# Side-chain replacements in a minibinder against an AraC/XylS-type helix-turn-helix protein

The surface this binder covers is mostly helical, a stretch of aliphatic and aromatic side chains with a few polar groups among them. It belongs to the HTH araC/xylS-type domain-containing protein of Sinomicrobium sp. N-1-3-6, and the sequence used here may be a single domain of it.

Target sequence: MIVTFASEWLVRVYLNEHYRDATLSNQYLAAHFHVTARTLRNHFKREYGTTPHQYYSRLRVTHGLALMQQYHYTTRQVYDKIGYGDESSFRYALKQFRKNKAQ

Starting minibinder, 78 residues: SDEEEVEELIRIFAIHLLHIIKGPMSEERREKLYELVLKELMKQIKKYLKKKGKKFDEKKYRKKFRKVMKEEKKKIFN

Structure prediction before any mutation:
């Protein structure tokens, strides 16, 4: 059905533009795109191989690392610029990103 | 009908594009996103109509998308 494949493509475009929005969540995206959170997660993962949360977390971490390199920022100076509510959340996401990349 | 399905797809894309471009961004970026989304919409309409054995009139659907964008913008920002 047309509606099904339109939703996940549009979600990806939305995340590319808004990954820094601290209010992002699976529930926010589901409400924003008028689908259930389960439907969105399952369809996005089927199409792109990753969940919406995994996708925008990668965008945040990638941008955060670029900022740290370019401006010599610490994690404390970056976390809120890329959408995290606290430094610990960013540090955890960074740890997971480096762990997955090493494998 | 097939035309009703195409109109629904156009409306879905218009609503979501408005949400994508809502908020601070340059007009250049807004225009790039408009063209990106419109290009994908045309691709999906063409694919749908080809499966139905029907003719794809790109100019017609581009015009309809612009009209629906204006209508939906009014609803969202009012």
């Amino acid at each position: 059905m047309i509606v099904t494949f339109a939703s996940e493509w549009l979600v990806r475009v939305y995340l590319n533009e808004h990954y820094r929005d601290a209010t992002l969540s699976n529930q926010y995206l589901a409400a924003h795109f008028h689908v259930t959170a389960r439907t969105l997660r399952n369809h996005f993962k089927r199409e792109y191989g990753t969940t919406p949360h995994q996708y925008y977390s990668r965008l945040r971490v990638t941008h955060g690392l670029a900022l740290m390199q370019q401006y010599h920022y610490t994690t404390r100076q970056v976390y809120d610029k890329i959408g995290y509510g606290d430094e610990s959340s960013f540090r955890y996401a960074l740890k997971q990103f480096r762990k997955n990349k090493a494998q | 009908s097939d035309e009703e399905e195409v109109e629904e797809l156009i409306r879905i894309f218009a609503i979501h594009l408005l949400h994508i471009i809502k908020g601070p961004m340059s007009e250049e970026r807004r225009e790039k996103l408009y063209e990106l989304v419109l290009k994908e919409l045309m691709k999906q309409i063409k694919k749908y109509l080809k499966k139905k054995g029907k003719k794809f009139d790109e100019k017609k659907y581009r015009k309809k998308f612009r009209k629906v964008m204006k209508e939906e913008k009014k609803k969202i920002f009012n």

At the start, binder helix 1 runs from target I2 and V3, past L10, to Y14 and H18. Binder helix 2 lies along target W9, V13 and E17. All structures and binding effects here come from computation, not from measurement.

## Variant 1: E5Y and Y48Q

Binder E5, in helix 1, grazes target M1, while Y48, in helix 2, rests on target I2. The likely effect of E5Y with Y48Q is that binding gets neither stronger nor weaker.

Y5 now meets target I2, and Q48 has no lasting contact. One tyrosine may simply take over from the other. The starting sequence remains the working design.

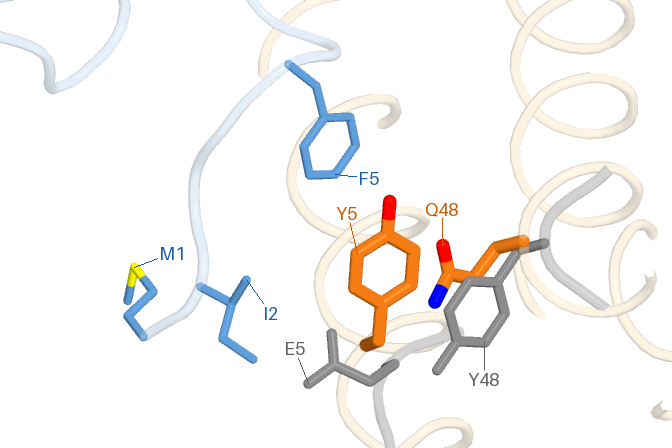
E5Y and Y48Q beside target M1, I2 and F5, with old side chains in gray, new ones in orange and target residues in blue. Dashes in these pictures mark polar contacts in a single prediction; the text follows the consensus of the predictions, so the two can differ.

## Variant 2: F13W

Binder F13, in helix 1, sits against target A6, W9 and L10. Adding F13W to the binder should make predicted binding no different.

The tryptophan touches the same residues, which suggests that this patch accepts a larger ring but gains little from it. F13 stays.

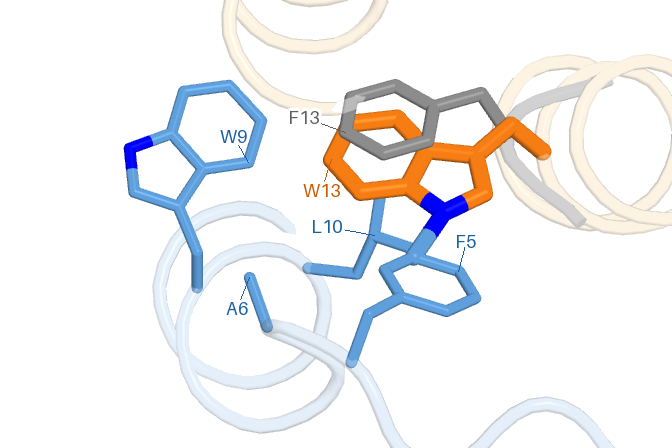
F13W beside target F5, A6, W9 and L10.

## Variant 3: I12H and H16F

In binder helix 1, I12 touches target V3, and H16 lies against target L10 and F33. Swap in I12H and H16F, and the design ends up a stronger binder in the prediction.

H12 forms a hydrogen bond with target S7. F16 keeps the old contacts and adds target V11, while binder H19 gains target Y14. The hydrogen bond or the added nonpolar contact could be responsible, and this variant cannot separate them. Both replacements enter the working design.

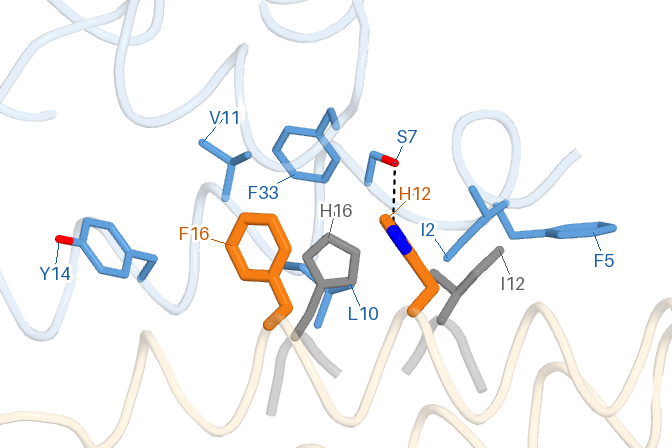
I12H and H16F with target residues including S7, L10, V11, Y14 and F33.

## Variant 4: Q44E

Binder Q44, in helix 2, has no persistent contact with the target. For Q44E, the model expects binding to hold.

E44 only brushes target F5, so the new charge appears to find no partner. Q44 stays.

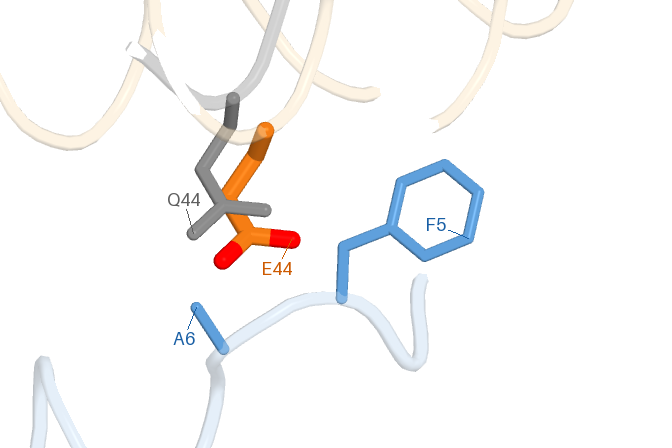
Q44E near target F5 and A6.

## Variant 5: F16L and E40D

Binder F16 touches target L10, V11 and F33, and E40, in helix 2, lies against target W9. The likely effect of F16L with E40D is that modelled binding gets much weaker.

The variant cannot be placed reliably on the target, so there are no contacts to explain the loss. Aspartate is shorter than glutamate and less suited to a helix, which may matter beside target W9, but either replacement could be at fault. Neither is kept.

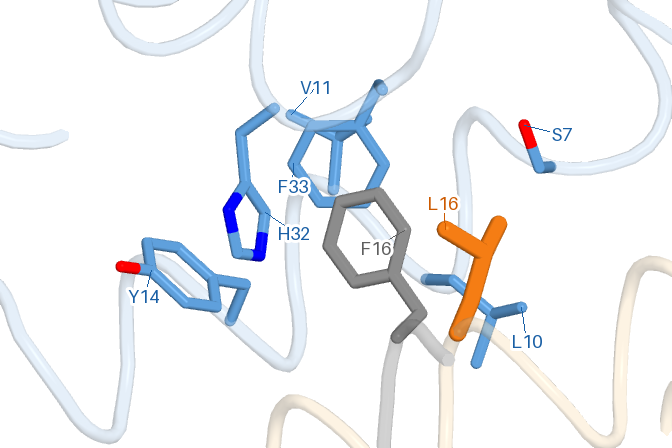
F16L with target residues including L10, V11, Y14 and F33.

## Variant 6: L33F and L36G

In binder helix 2, L33 leans on target E17, and L36 covers target W9 and V13. Adding L33F and L36G should make predicted binding far weaker.

The new phenylalanine touches target V13 and E17, but G36 hardly reaches target W9, and binder H19 loses target Y14 and H32. Glycine probably leaves a gap and loosens the helix, although the bulkier ring may also shift the fit. Both leucines stay.

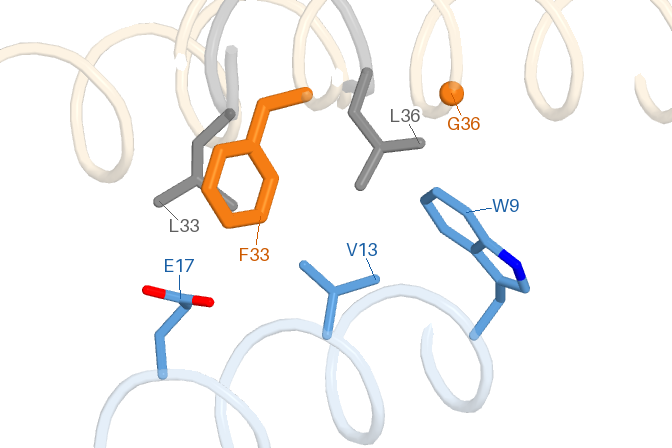
L33F and L36G opposite target W9, V13 and E17.

## Variant 7: L33A

This replacement shortens binder L33, the neighbour of target E17, and leaves L36 in place. Swap in L33A, and the design is predicted to end up a much weaker binder.

No dependable bound arrangement emerges. Since nothing else changes, the leucine's bulk seems important, either against the target or in holding the binder's helices together. L33 is retained.

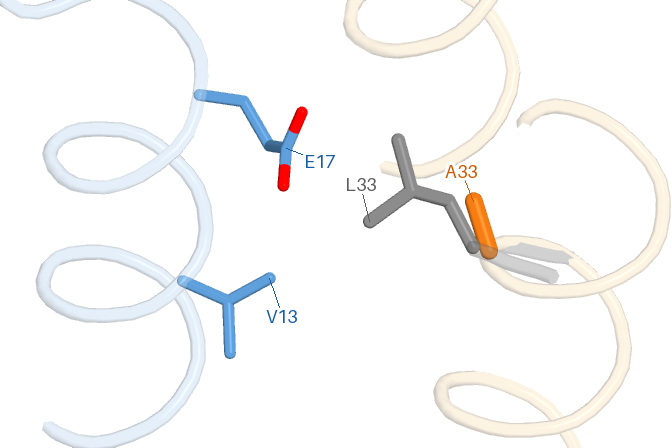
L33A near target V13 and E17.

## Variant 8: E40K and E72H

Binder E40 lies against target W9, whereas E72, in helix 3, makes no lasting target contact. For E40K with E72H, the model expects binding to rise.

K40 still touches target W9, H72 stays off the interface, and binder L36 loses target V13. A lysine can lay its chain along an indole and offer it a positive charge, which makes K40 the more plausible source of the gain. The contacts do not establish this, and both replacements are carried forward.

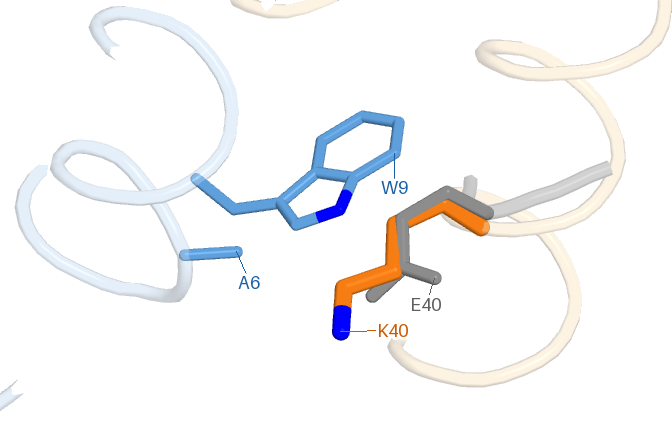
E40K beside target A6 and W9.

## Variant 9: R29A

Binder R29, in helix 2, forms a salt bridge with target E17. The likely effect of R29A is that computed binding gets much weaker.

A29 does not engage the target. Other contacts go too, including a backbone hydrogen bond between binder H19 and target H18. The charge pair probably anchors this end of the interface, and the working design keeps R29.

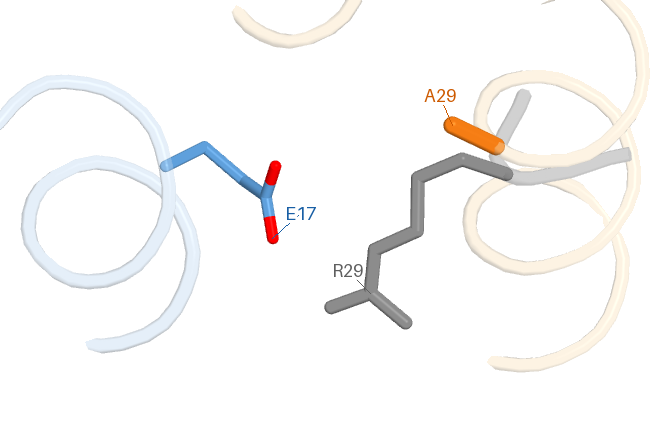
R29A opposite target E17.

## Variant 10: I20Q

Binder I20, in helix 1, nestles against target V13 and Y14 and has a backbone hydrogen bond with target H18. Adding I20Q should make modelled binding far weaker.

Q20 still touches target Y14 and hydrogen bonds to H18, but it loses V13. The backbone bond between binder H19 and target H18 also disappears. A polar amide seems a poor substitute on this nonpolar patch, and I20 stays.

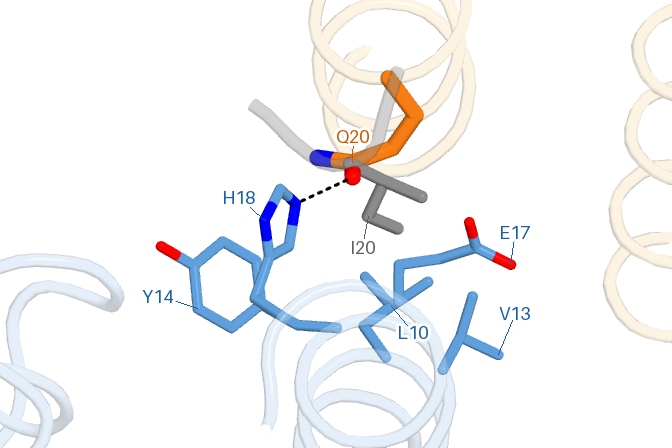
I20Q among target L10, V13, Y14, E17 and H18.

## Variant 11: Q44E alongside K40

In the current working design, binder Q44 touches target F5 and A6, about a helical turn from K40. Swap in Q44E, and the variant is expected to bind much like the working design.

E44 keeps only target A6. Neither the charge nor the contact with target F5 appears to count for much, and the replacement is not adopted.

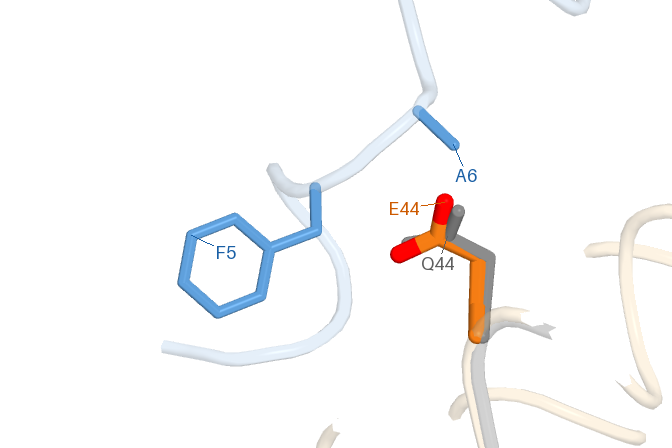
Q44E beside target F5 and A6.

## Variant 12: I20V and L33I

Binder I20 contacts target V13, Y14 and H18, and L33 contacts target E17. For I20V with L33I, the model expects binding to fall.

The contacts at both positions persist, and V20 even adds target E17, so they do not explain the decline. The smaller valine or the differently branched isoleucine may fit less closely. The working design is unchanged.

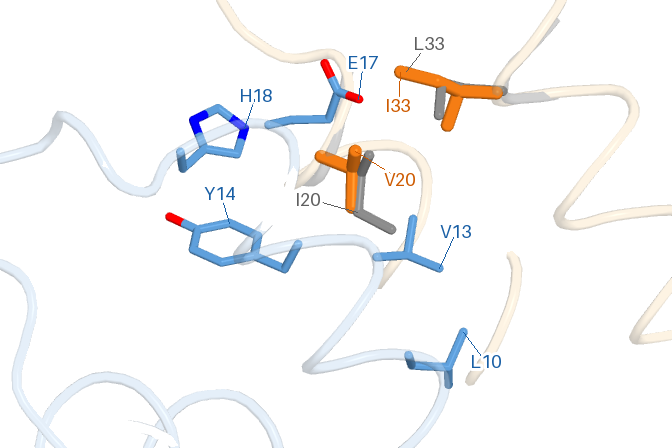
I20V and L33I with target L10, V13, Y14, E17 and H18.

## Variant 13: E5L and K40F

Binder E5 now rests on target I2, and K40 on target W9. The likely effect of E5L with K40F is that predicted binding gets weaker.

L5 only skims target I2, F40 stays against target W9, and binder H12 loses its hydrogen bond to target S7. That loss, or the removal of the positive charge beside the indole, could outweigh the nonpolar contacts gained elsewhere. Neither replacement is kept.

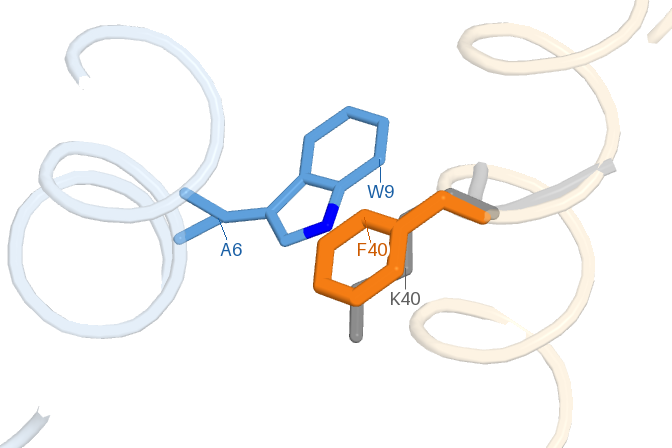
K40F beside target A6 and W9.

## Variant 14: H12Y and F13Y

Binder H12 touches target V3 and hydrogen bonds to S7, while binder F13 lies on target A6 and L10. Adding H12Y and F13Y should leave computed binding about the same.

Both tyrosines contact target L10, and Y12 hydrogen bonds to the backbone of target F33. The new polar contact may compensate for the old one. H12 and F13 remain.

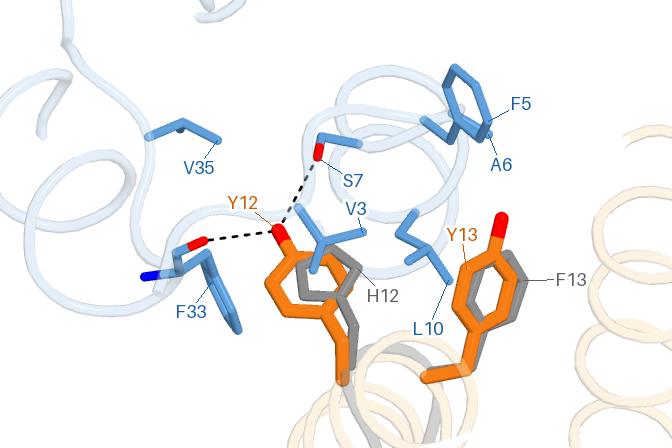
H12Y and F13Y with target residues including V3, A6, S7, L10 and F33.

## Variant 15: H12M and F16I

Binder H12 engages target V3 and S7, and F16 spans target L10, V11, Y14 and F33. Swap in H12M and F16I, and the model gives a weaker binder.

M12 keeps target V3 but loses the hydrogen bond, and I16 reaches only target L10 and F33. The missing polar contact is a plausible cause, as is a β-branched side chain sitting awkwardly in the helix. Both replacements are set aside.

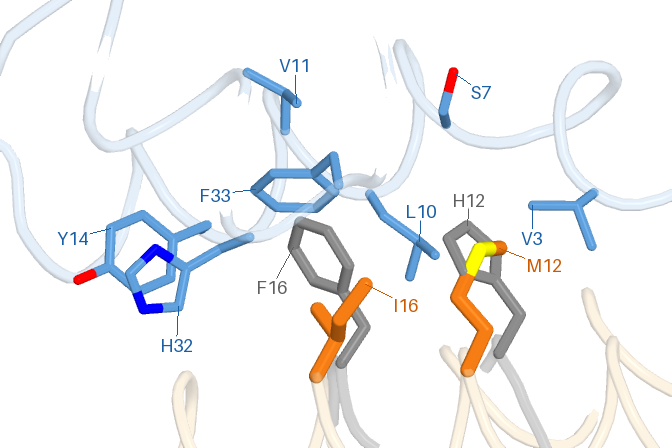
H12M and F16I with target residues including V3, S7, L10, V11, Y14 and F33.

## Variant 16: E8L

Binder E8, in helix 1, has no stable target partner in the working design. For E8L, the model expects binding to hold.

L8 finds no partner either, so its nonpolar surface presumably goes unused. E8 stays.

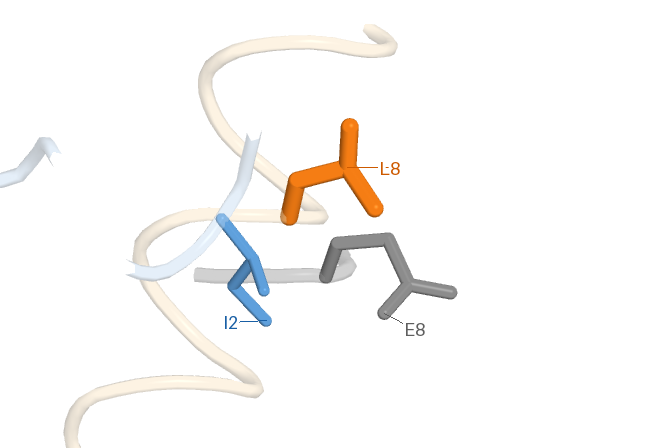
E8L near target I2.

## Variant 17: F16G

This replacement removes the binder ring that lies across target L10, V11, Y14 and F33. The likely effect of F16G is that modelled binding gets stronger.

G16 makes only glancing contact with target F33, but binder F13 regains target W9 and binder L36 regains target V13. Removing the ring may let the helices settle better onto the target, so a side chain with broad contacts need not be a helpful one. G16 joins the working design.

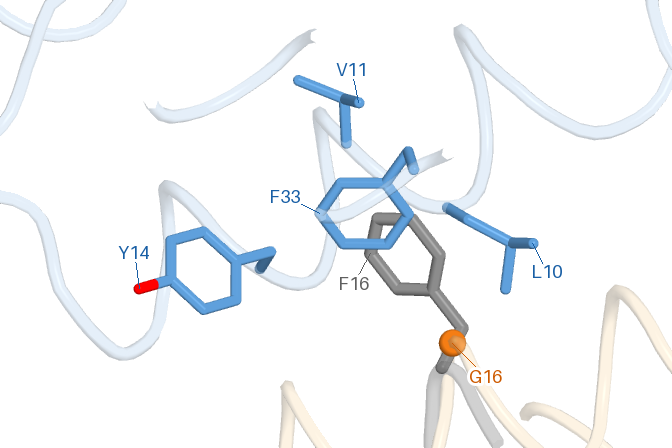
F16G opposite target L10, V11, Y14 and F33.

## Variant 18: M25F and R29F

Binder M25, in a loop, lightly touches target E17, the salt-bridge partner of binder R29. Adding M25F and R29F should make predicted binding far weaker.

The model finds no trustworthy placement for this variant. Phenylalanine cannot form the salt bridge, so the result agrees with R29A, although M25F may contribute. Neither replacement is kept.

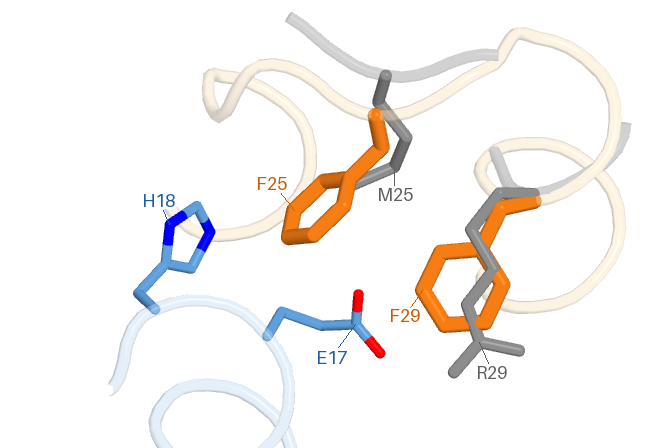
M25F and R29F near target E17 and H18, with the variant laid onto the earlier design's pose.

## Variant 19: G16P

Binder G16 sits within helix 1, just in reach of target F33. Swap in G16P, and the design is expected to end up a much weaker binder.

P16 contacts target L10 and F33, while binder H19 loses target Y14. Proline lacks the backbone NH that a helix uses for hydrogen bonding, so it probably distorts the segment carrying binder H19 and I20. G16 stays.

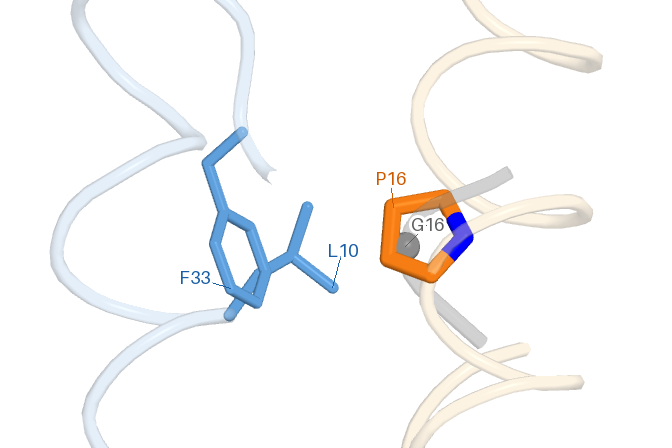
G16P beside target L10 and F33.

## The final design: I12H, H16G, E40K and E72H

The best design overall is variant 17, with position 16 having passed from histidine through phenylalanine to glycine. It is predicted to bind far better than the starting design, and its interface is modelled with confidence.

Final sequence: SDEEEVEELIRHFAIGLLHIIKGPMSEERREKLYELVLKKLMKQIKKYLKKKGKKFDEKKYRKKFRKVMKEHKKKIFN

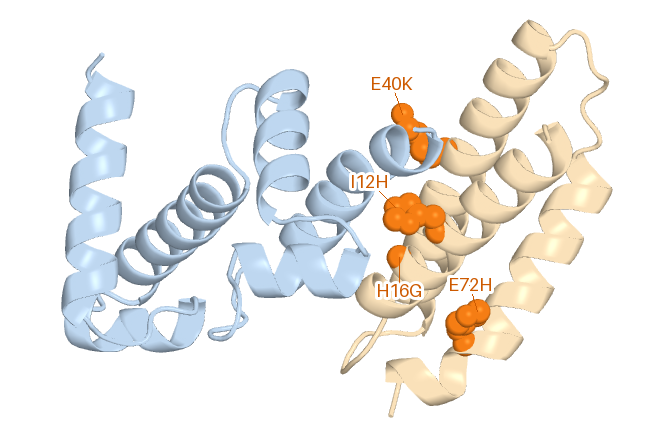
The whole final complex, with the target in pale blue, the binder in pale orange and the side chains that differ from the start as orange spheres.

## What this target wants from a binder

The predictions depend most clearly on the region around target V13, Y14, E17 and H18. They favor binder R29 for the salt bridge to target E17, a full-sized leucine at binder position 33, and nonpolar I20 over target V13 and Y14. Along target W9 they favor binder L36 and K40, although each is changed only together with another position.

In helix 1, the predictions favor a hydrogen-bonding ring at position 12, again on evidence from paired replacements, and accept each aromatic residue tried at position 13. At position 16 they prefer glycine to phenylalanine, apparently because room near target L10 and F33 helps neighbouring side chains fit. Binder positions 8 and 44 are indifferent to the replacements tried.

The predictions argue against removing the positive charge at binder position 29, trimming L33 to alanine, putting a polar amide at position 20 or placing proline at position 16. Even the conservative pairing of I20V with L33I lowers predicted binding, so side-chain shape appears to matter at this end of the interface as well as nonpolar character.